# Designing a minibinder against an archease domain-containing protein

The target is an archease domain-containing protein from Streptosporangiales.

Target sequence: MVSSGYRAIPRAAGLVVEAWGDSREECLAEAVRAVVDSFAEIGDAVPDGSVEFALAVRDDDALLLTVLDEVIDQIQVEERVPVDVSIDEGTGIAMGEFEIRLATVPLEAVREVGALPEAVQPAGSWFRRESGVWRAHALIEV

Starting binder: QRPRLTSEERRREMQARVEADPEAKAMFDSLVARLERGEPPEEIVARARAIPVTEVTAGAFRGLRFFMYLLKRAAQ

Folding the sequences together gives this model.
Amino acid sequence: MVSSGYRAIPRAAGLVVEAWGDSREECLAEAVRAVVDSFAEIGDAVPDGSVEFALAVRDDDALLLTVLDEVIDQIQVEERVPVDVSIDEGTGIAMGEFEIRLATVPLEAVREVGALPEAVQPAGSWFRRESGVWRAHALIEV
Amino acid sequence: QRPRLTSEERRREMQARVEADPEAKAMFDSLVARLERGEPPEEIVARARAIPVTEVTAGAFRGLRFFMYLLKRAAQ
Repeated sequence: MVSSGYRAIPRAAGLVVEAWGDSREECLAEAVRAVVDSFAEIGDAVPDGSVEFALAVRDDDALLLTVLDEVIDQIQVEERVPVDVSIDEGTGIAMGEFEIRLATVPLEAVREVGALPEAVQPAGSWFRRESGVWRAHALIEV
Repeated sequence: QRPRLTSEERRREMQARVEADPEAKAMFDSLVARLERGEPPEEIVARARAIPVTEVTAGAFRGLRFFMYLLKRAAQ
């Protein structure tokens, strides 16, 4: 058993996100939290919206990239900030299929403390289980 | 820290970033061309989103995102 966590490391042209957890869901949630925490202080904002989507992906790298891209869409296109993530895997859905739910708050409800994310780079990003711990690494353009 | 931008300032900033990135501009222009030929916007976006995420560059994502942003603003 390991405590979940995340780290966001500013770089010259972007952000390196690292996350970990006991499960795919925990680790993915921490990765989303890392991206959000790099630009926003949520404060007392309470989720007032949600987005649900299903996806079928070949591997965990694609899962991470797709979720992070959707997170960026929510921020940039919908002007909403994801503050919680849940996934449903293997329940009533074929293997390799996931149902993702993002709980969101309005962008105007958070305090912006950094540059908004623009894109996730597929090259150099990965998501996998190593020695019983899920780990995610993502390169985010800001 | 960045001051919060107005909606118009935000649009202009996004547009400038797309125009400065050749891959973003190429993606954006191709989507606009489809729209100008009469393809339904929802189908244009769906087709672009069907490209495997591992095969799309960060620049191309930026272009698609700006196209979707403009569609949302036009629907308001």

Nothing here was measured: every structure and every change in binding is a computer prediction.

## Trial 1

Problem: The binder's loop residue Val53 rests against the target's Ala62 and Leu65, and Met68 in helix 4 against its Val77. What does V53L+M68K do?

Solution: Predicted binding is improved, and this design becomes the parent. Leu53 packs on target Leu65 and Thr66, while Lys68 forms a salt bridge with Asp73. A positive charge plausibly suits this acidic helix, though either swap could be responsible.

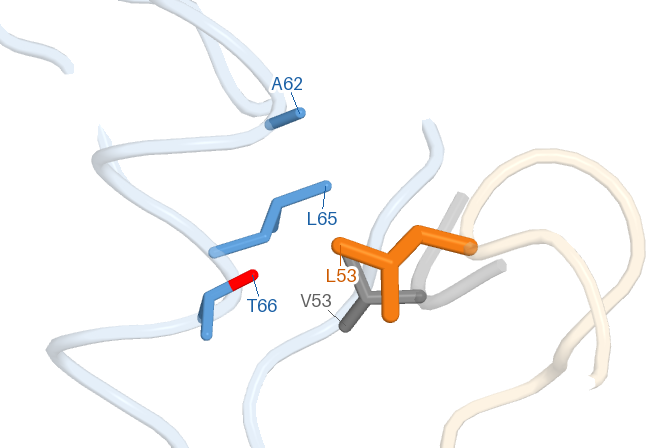
V53L beside target Ala62, Leu65 and Thr66, with the old side chain gray, the new one orange and target residues blue. In every panel, a dashed line is a polar contact in that particular model; some don't hold up in repeat predictions, and the text doesn't count them.

## Trial 2

Problem: In binder helix 4, Arg65 pairs with target Asp69 and Asp73, Tyr69 contacts Val77, and Arg73 pairs with Glu79. Both arginines also hydrogen-bond to target backbone. How does R65F+Y69M+R73N fare?

Solution: It is a far poorer predicted binder, so the parent stays. Phe65 and Met69 still pack against the target, but Asn73 makes no lasting contact. Losing both arginines' salt bridges and hydrogen bonds is the likely cost.

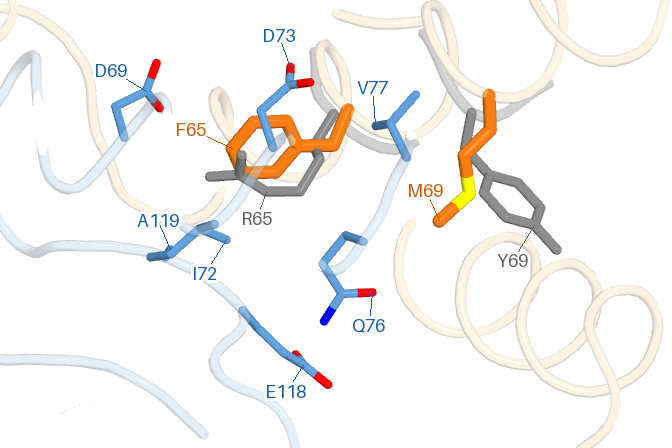
R65F and Y69M with target Asp69, Ile72, Asp73 and Val77.

## Trial 3

Problem: Val56, in a binder loop, grazes target Pro122, and Arg65 still holds the two aspartates. What follows from V56I+R65F?

Solution: The predicted loss is large, and both swaps are dropped. The model cannot place this binder reliably, so its contacts are unknown. Suspicion falls on Phe65, shared with trial 2 and unable to balance the aspartates' charge.

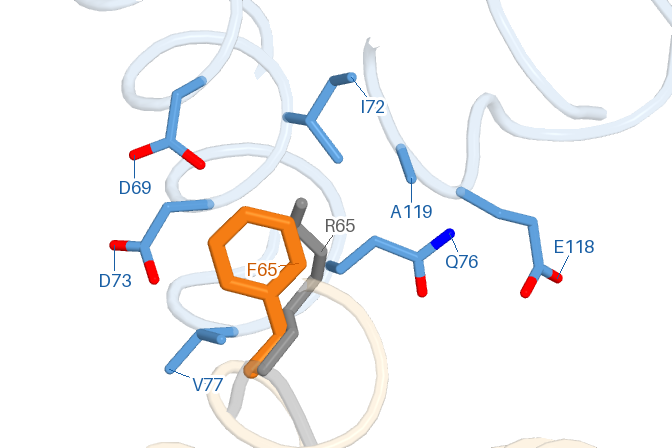
R65F near target Asp69, Asp73 and Glu118.

## Trial 4

Problem: The binder's Arg4, in the opening loop, pairs with target Glu112, and Arg17 in helix 1 with Glu118. Phe61 in helix 4 lies on the target's Asp69 and Pro122. What about R4Y+R17M+F61H?

Solution: The modelled interaction gets weaker, and the parent stands. Tyr4 keeps a hydrogen bond to target Val110 backbone but loses one to Leu107. Met17 only packs on Glu118, and His61 hardly reaches Asp69. Salt bridges and packing go together, so blame cannot be assigned.

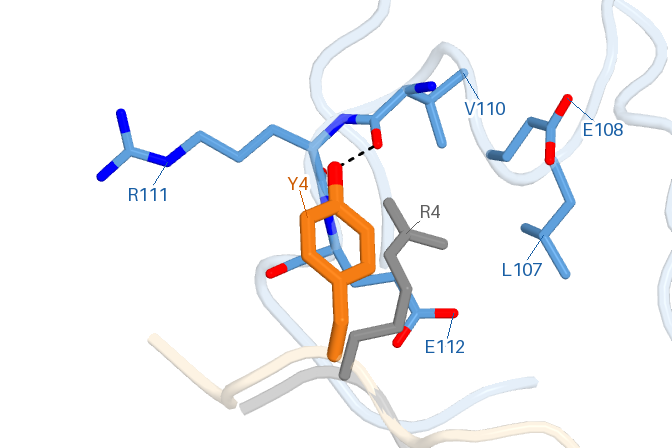
R4Y with target Leu107, Val110 and Glu112.

## Trial 5

Problem: Binder Arg2, in the opening loop, lies against target Gly114 and Ala115. Ser7 (helix 1), Val45 (helix 3) and Thr54 (a loop) make no steady contact. What does R2P+S7R+V45I+T54S bring?

Solution: A predicted gain, and all four swaps carry forward. Arg7 forms a salt bridge with target Glu79, the likeliest contributor. Ser54 merely brushes Pro122, while Pro2 and Ile45 have no regular partner.

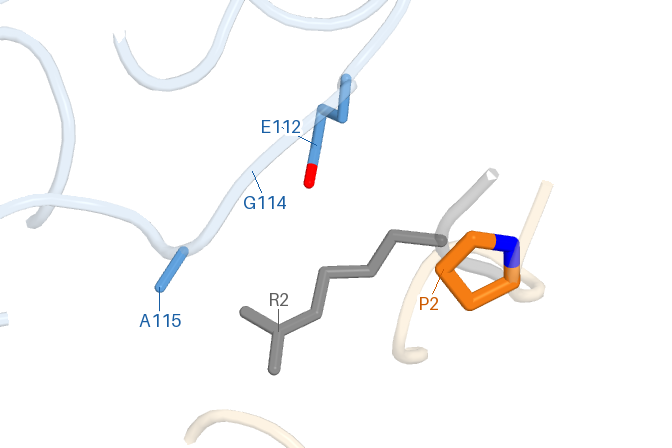
R2P near target Glu112, Gly114 and Ala115.

## Trial 6

Problem: In binder helix 1, Glu13 has no lasting target contact, while Arg17 pairs with target Glu118 and hydrogen-bonds to Val142 backbone. What happens with E13A+R17A?

Solution: The pair is predicted to stabilize the complex and gives the new parent. Ala17 scarcely touches Glu118 and Ala13 gains nothing, so contacts do not explain this. Alanine may favor the helix, or removing Glu13 may ease repulsion from an acidic target.

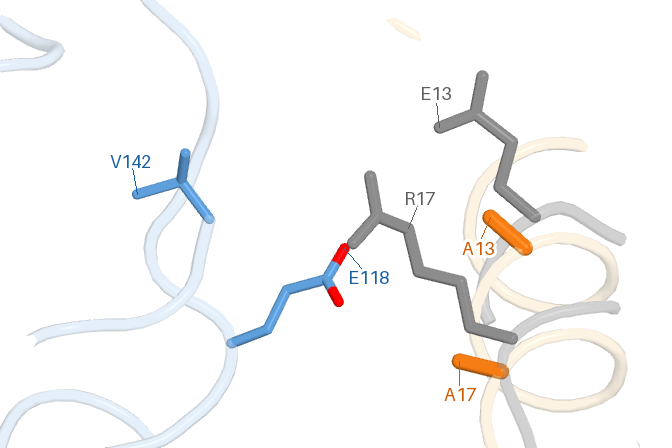
R17A and E13A with target Glu118 and Val142.

## Trial 7

Problem: Binder Arg4 holds target Glu112 and the Val110 backbone, Ala17 grazes Glu118, and Phe61 covers Asp69, Val120 and Pro122. How does R4N+A17R+F61V compare?

Solution: It is a better predicted binder and takes over as parent. Asn4 hydrogen-bonds to the backbone of target Val110 and Glu112, Arg17 regains its salt bridge, and Val61 only skims Asp69. Binder Leu5 adds a backbone hydrogen bond to Glu112, and Arg10 packs on target Leu107 and Leu116. The shorter Asn4 may let the opening loop settle closer, though no swap is isolated.

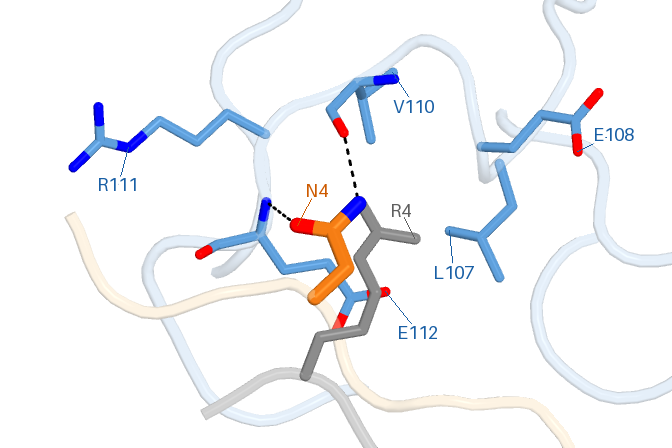
R4N with target Val110, Arg111 and Glu112.

## Trial 8

Problem: Binder Asn4 bonds to target Val110 and Glu112, while Lys68 pairs with Asp73 and touches Val77. What does N4K+K68Q do?

Solution: Predicted binding is reduced, so neither swap is kept. Gln68 retains Val77 but loses the salt bridge. Binder residues 4 and 5 lose their hydrogen bonds to Glu112, and Arg10 leaves the target's leucines for Gln76. The missing charge, the loosened loop or both could matter.

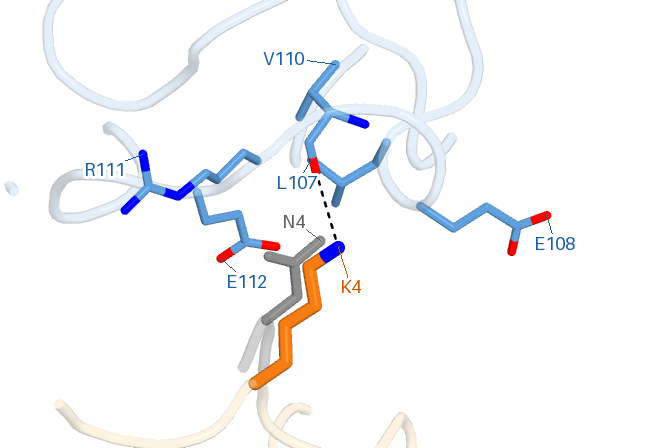
N4K with target Val110 and Glu112.

## Trial 9

Problem: The binder's Asn4 and Leu5 bond to the target loop at Glu112, Arg7 pairs with Glu79, and Ala58 in helix 4 skims the strand around Ala119. What comes of N4Y+L5Y+R7H+A58N?

Solution: The set is predicted to destabilize the complex and is discarded. Tyr4 bonds instead to target backbone from Glu108 to Val110, and Asn58 to Glu141. However, Tyr5 loses contact, His7 barely reaches Glu79, and binder Arg10 and Leu53 lose packing. The new bonds apparently do not compensate.

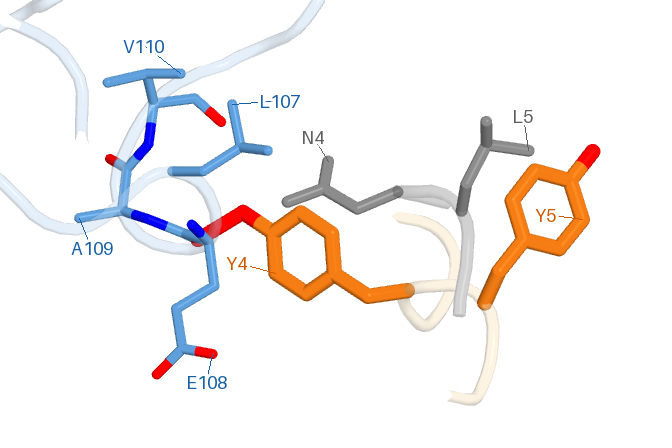
N4Y and L5Y with target residues Leu107 to Val110, the old binder overlaid on the new pose.

## Trial 10

Problem: Binder Asn4 bonds to the target loop, Arg17 pairs with Glu118, and Arg73 holds Glu79 and the Val77 backbone. How does N4Y+R17L+R73H fare?

Solution: The modelled interaction gets much weaker, leaving the parent in place. Tyr4 and Leu17 only pack, and His73 keeps just the backbone bond. Binder Arg10 also loses its bridge to target Glu79, and Leu5 its hydrogen bond. Weakening both the loop and the Glu79 site probably accounts for much of this.

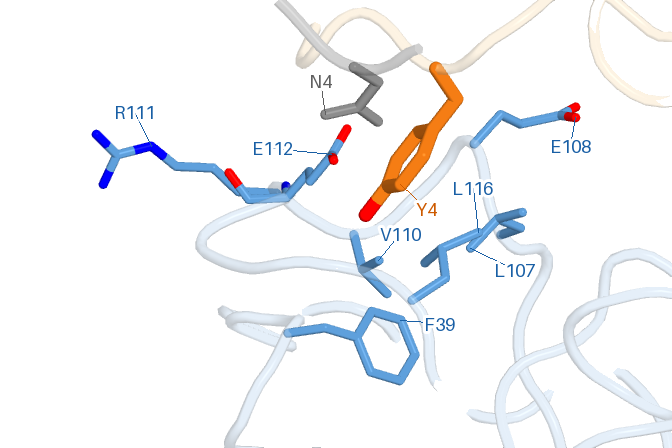
N4Y with target Leu107, Val110, Glu112 and Leu116.

## Trial 11

Problem: Arg10 in binder helix 1 pairs with target Glu79 and packs on Leu107 and Leu116. Lys72 in helix 4 pairs with Glu78 and touches Val77. What about R10S+K72N?

Solution: Predicted binding is sharply reduced, and the swaps are dropped. Ser10 loses contact, Asn72 retains only Val77, and the opening loop's hydrogen bonds disappear. These short, neutral side chains seem to lack the necessary reach and charge.

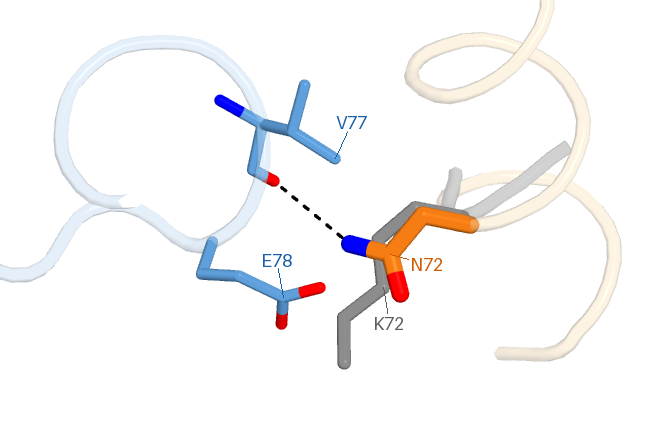
K72N with target Val77 and Glu78.

## Trial 12

Problem: Binder Ala58 lightly touches target Ala119, Val120, Gln121 and Glu141, while Arg73 holds Glu79 and the Val77 backbone. What does A58I+R73K do?

Solution: Predicted binding is essentially unchanged, and the parent stays. Ile58 packs more fully, and Lys73 keeps the salt bridge without the backbone bond. Charge may be what matters at 73, unless the swaps offset each other.

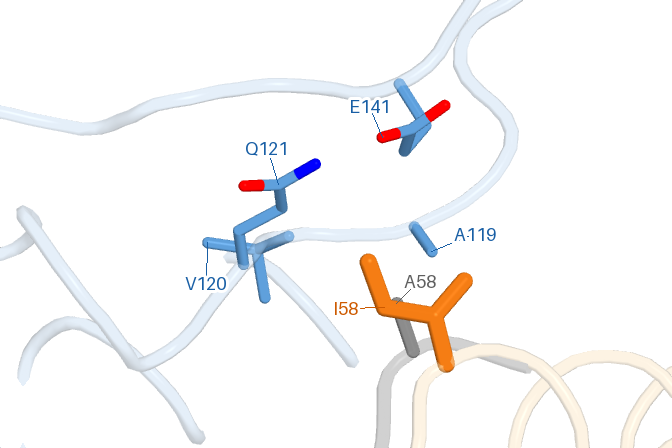
A58I with target Ala119, Val120, Gln121 and Glu141.

## Trial 13

Problem: Binder Leu5 bonds through its backbone to target Glu112, and Arg17 pairs with Glu118. What follows from L5R+R17M?

Solution: The modelled interaction is about as strong as before, so the parent remains. Arg5 only brushes target Glu112 and Leu116, Met17 packs on Glu118, and binder Arg65 loses its bond to Asp69 backbone. As in trial 6, the salt bridge at 17 looks dispensable.

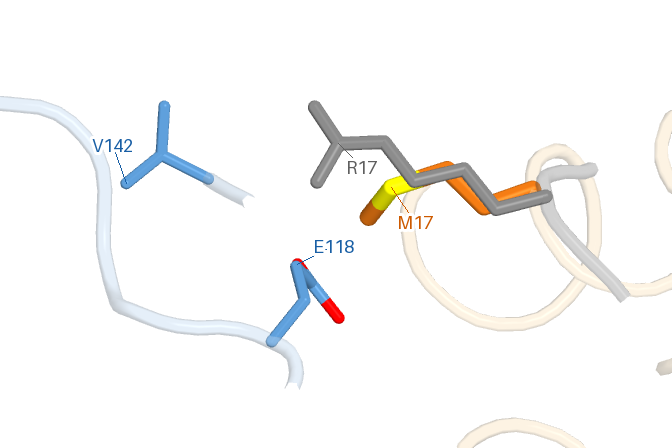
R17M with target Glu118 and Val142.

## Trial 14

Problem: The binder's terminal Gln1 grazes target Arg111, Arg10 holds Glu79 and two leucines, Leu53 covers Leu65, Thr66 and Asp69, and Lys72 pairs with Glu78. How does Q1M+R10Q+L53M+K72R compare?

Solution: It brings a large predicted loss and is set aside. Met1 packs on target Ala115, Met53 loses Thr66, and Arg72 preserves the salt bridge. Gln10 only bonds to target Gln76, and Asn4 lets go. The echo of trial 11 suggests that Arg10 supports the opening loop.

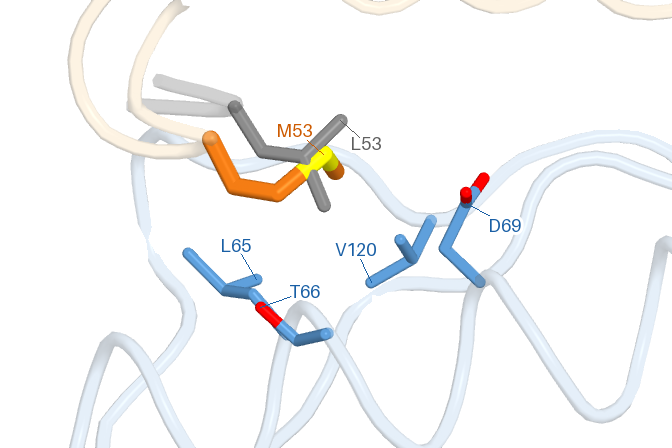
L53M with target Leu65, Thr66 and Asp69.

## Trial 15

Problem: Binder Asn4 bonds to target Val110 and Glu112, and Ala58 lies lightly against Glu141 and nearby residues. What happens with N4K+A58S?

Solution: There is no clear predicted change, and the parent is retained. Lys4 only packs on Glu112 and Leu5 loses its bond, but Ser58 hydrogen-bonds to Glu141 and binder Arg62 packs on target Glu118. Either these changes cancel, or Lys4 is tolerated and trial 8 mainly reflected K68Q.

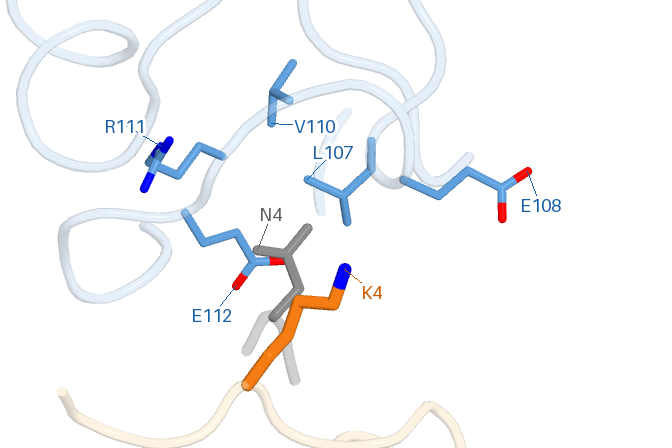
N4K beside target Val110, Arg111 and Glu112.

## Trial 16

Problem: Binder Leu53 covers target Leu65, Thr66 and Asp69. Arg65 pairs with Asp69 and Asp73, bonds to Asp69 and Glu118 backbone, and packs on Ile72 and Gln76. What does L53N+R65K do?

Solution: It is predicted to destabilize the complex greatly and is not kept. Lys65 preserves both salt bridges but loses target Glu118 and Gln76, and Asn53 touches only Leu65. Arginine's broader hydrogen bonding, leucine's nonpolar bulk or both may be needed.

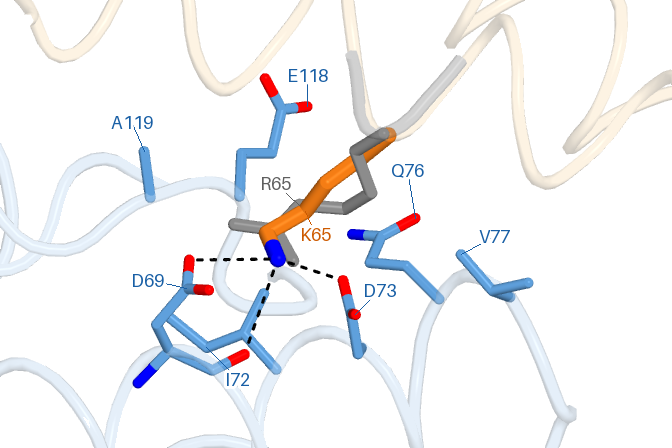
R65K with target Asp69, Asp73, Gln76 and Glu118.

## The resulting design

The best design is the parent from trial 7, a far better predicted binder than the start, with a confidently modelled interface. It carries R2P+R4N+S7R+E13A+V45I+V53L+T54S+F61V+M68K.

Final binder: QPPNLTREERRRAMQARVEADPEAKAMFDSLVARLERGEPPEEIIARARAIPLSEVTAGAVRGLRFFKYLLKRAAQ

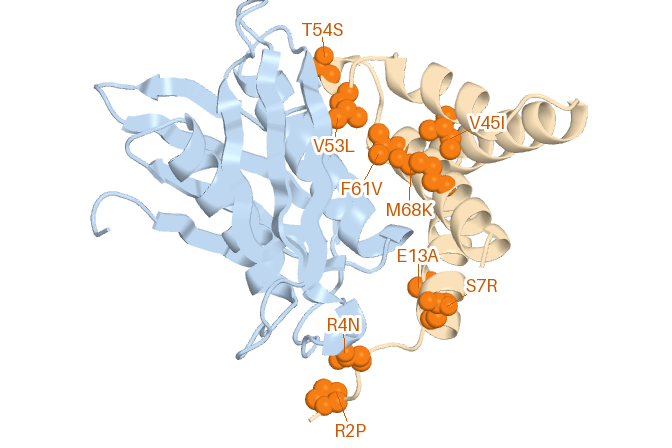
The final complex, with the target pale blue, the binder pale orange and side chains that differ from the start as orange spheres.

## What this target wants

The predictions favor long, positive side chains facing the target's acidic helix. Binder Arg65, Lys68 and Arg49 meet Asp73, with Arg65 also holding Asp69. Lys72 meets Glu78, while Arg7, Arg10 and a basic residue at 73 surround Glu79. Arg62, never swapped, pairs with target Glu118 and Glu141.

They also favor leucine at binder position 53 against target Leu65 and Thr66, and asparagine at 4 for backbone hydrogen bonds. Positions 17 and 58 appear more forgiving.

They disfavor replacing Arg10 or Arg65, which always accompanied a large predicted loss, along with tyrosine at 4 and uncharged residues at 68, 72 or 73. Because swaps always came in groups, each preference remains an inference.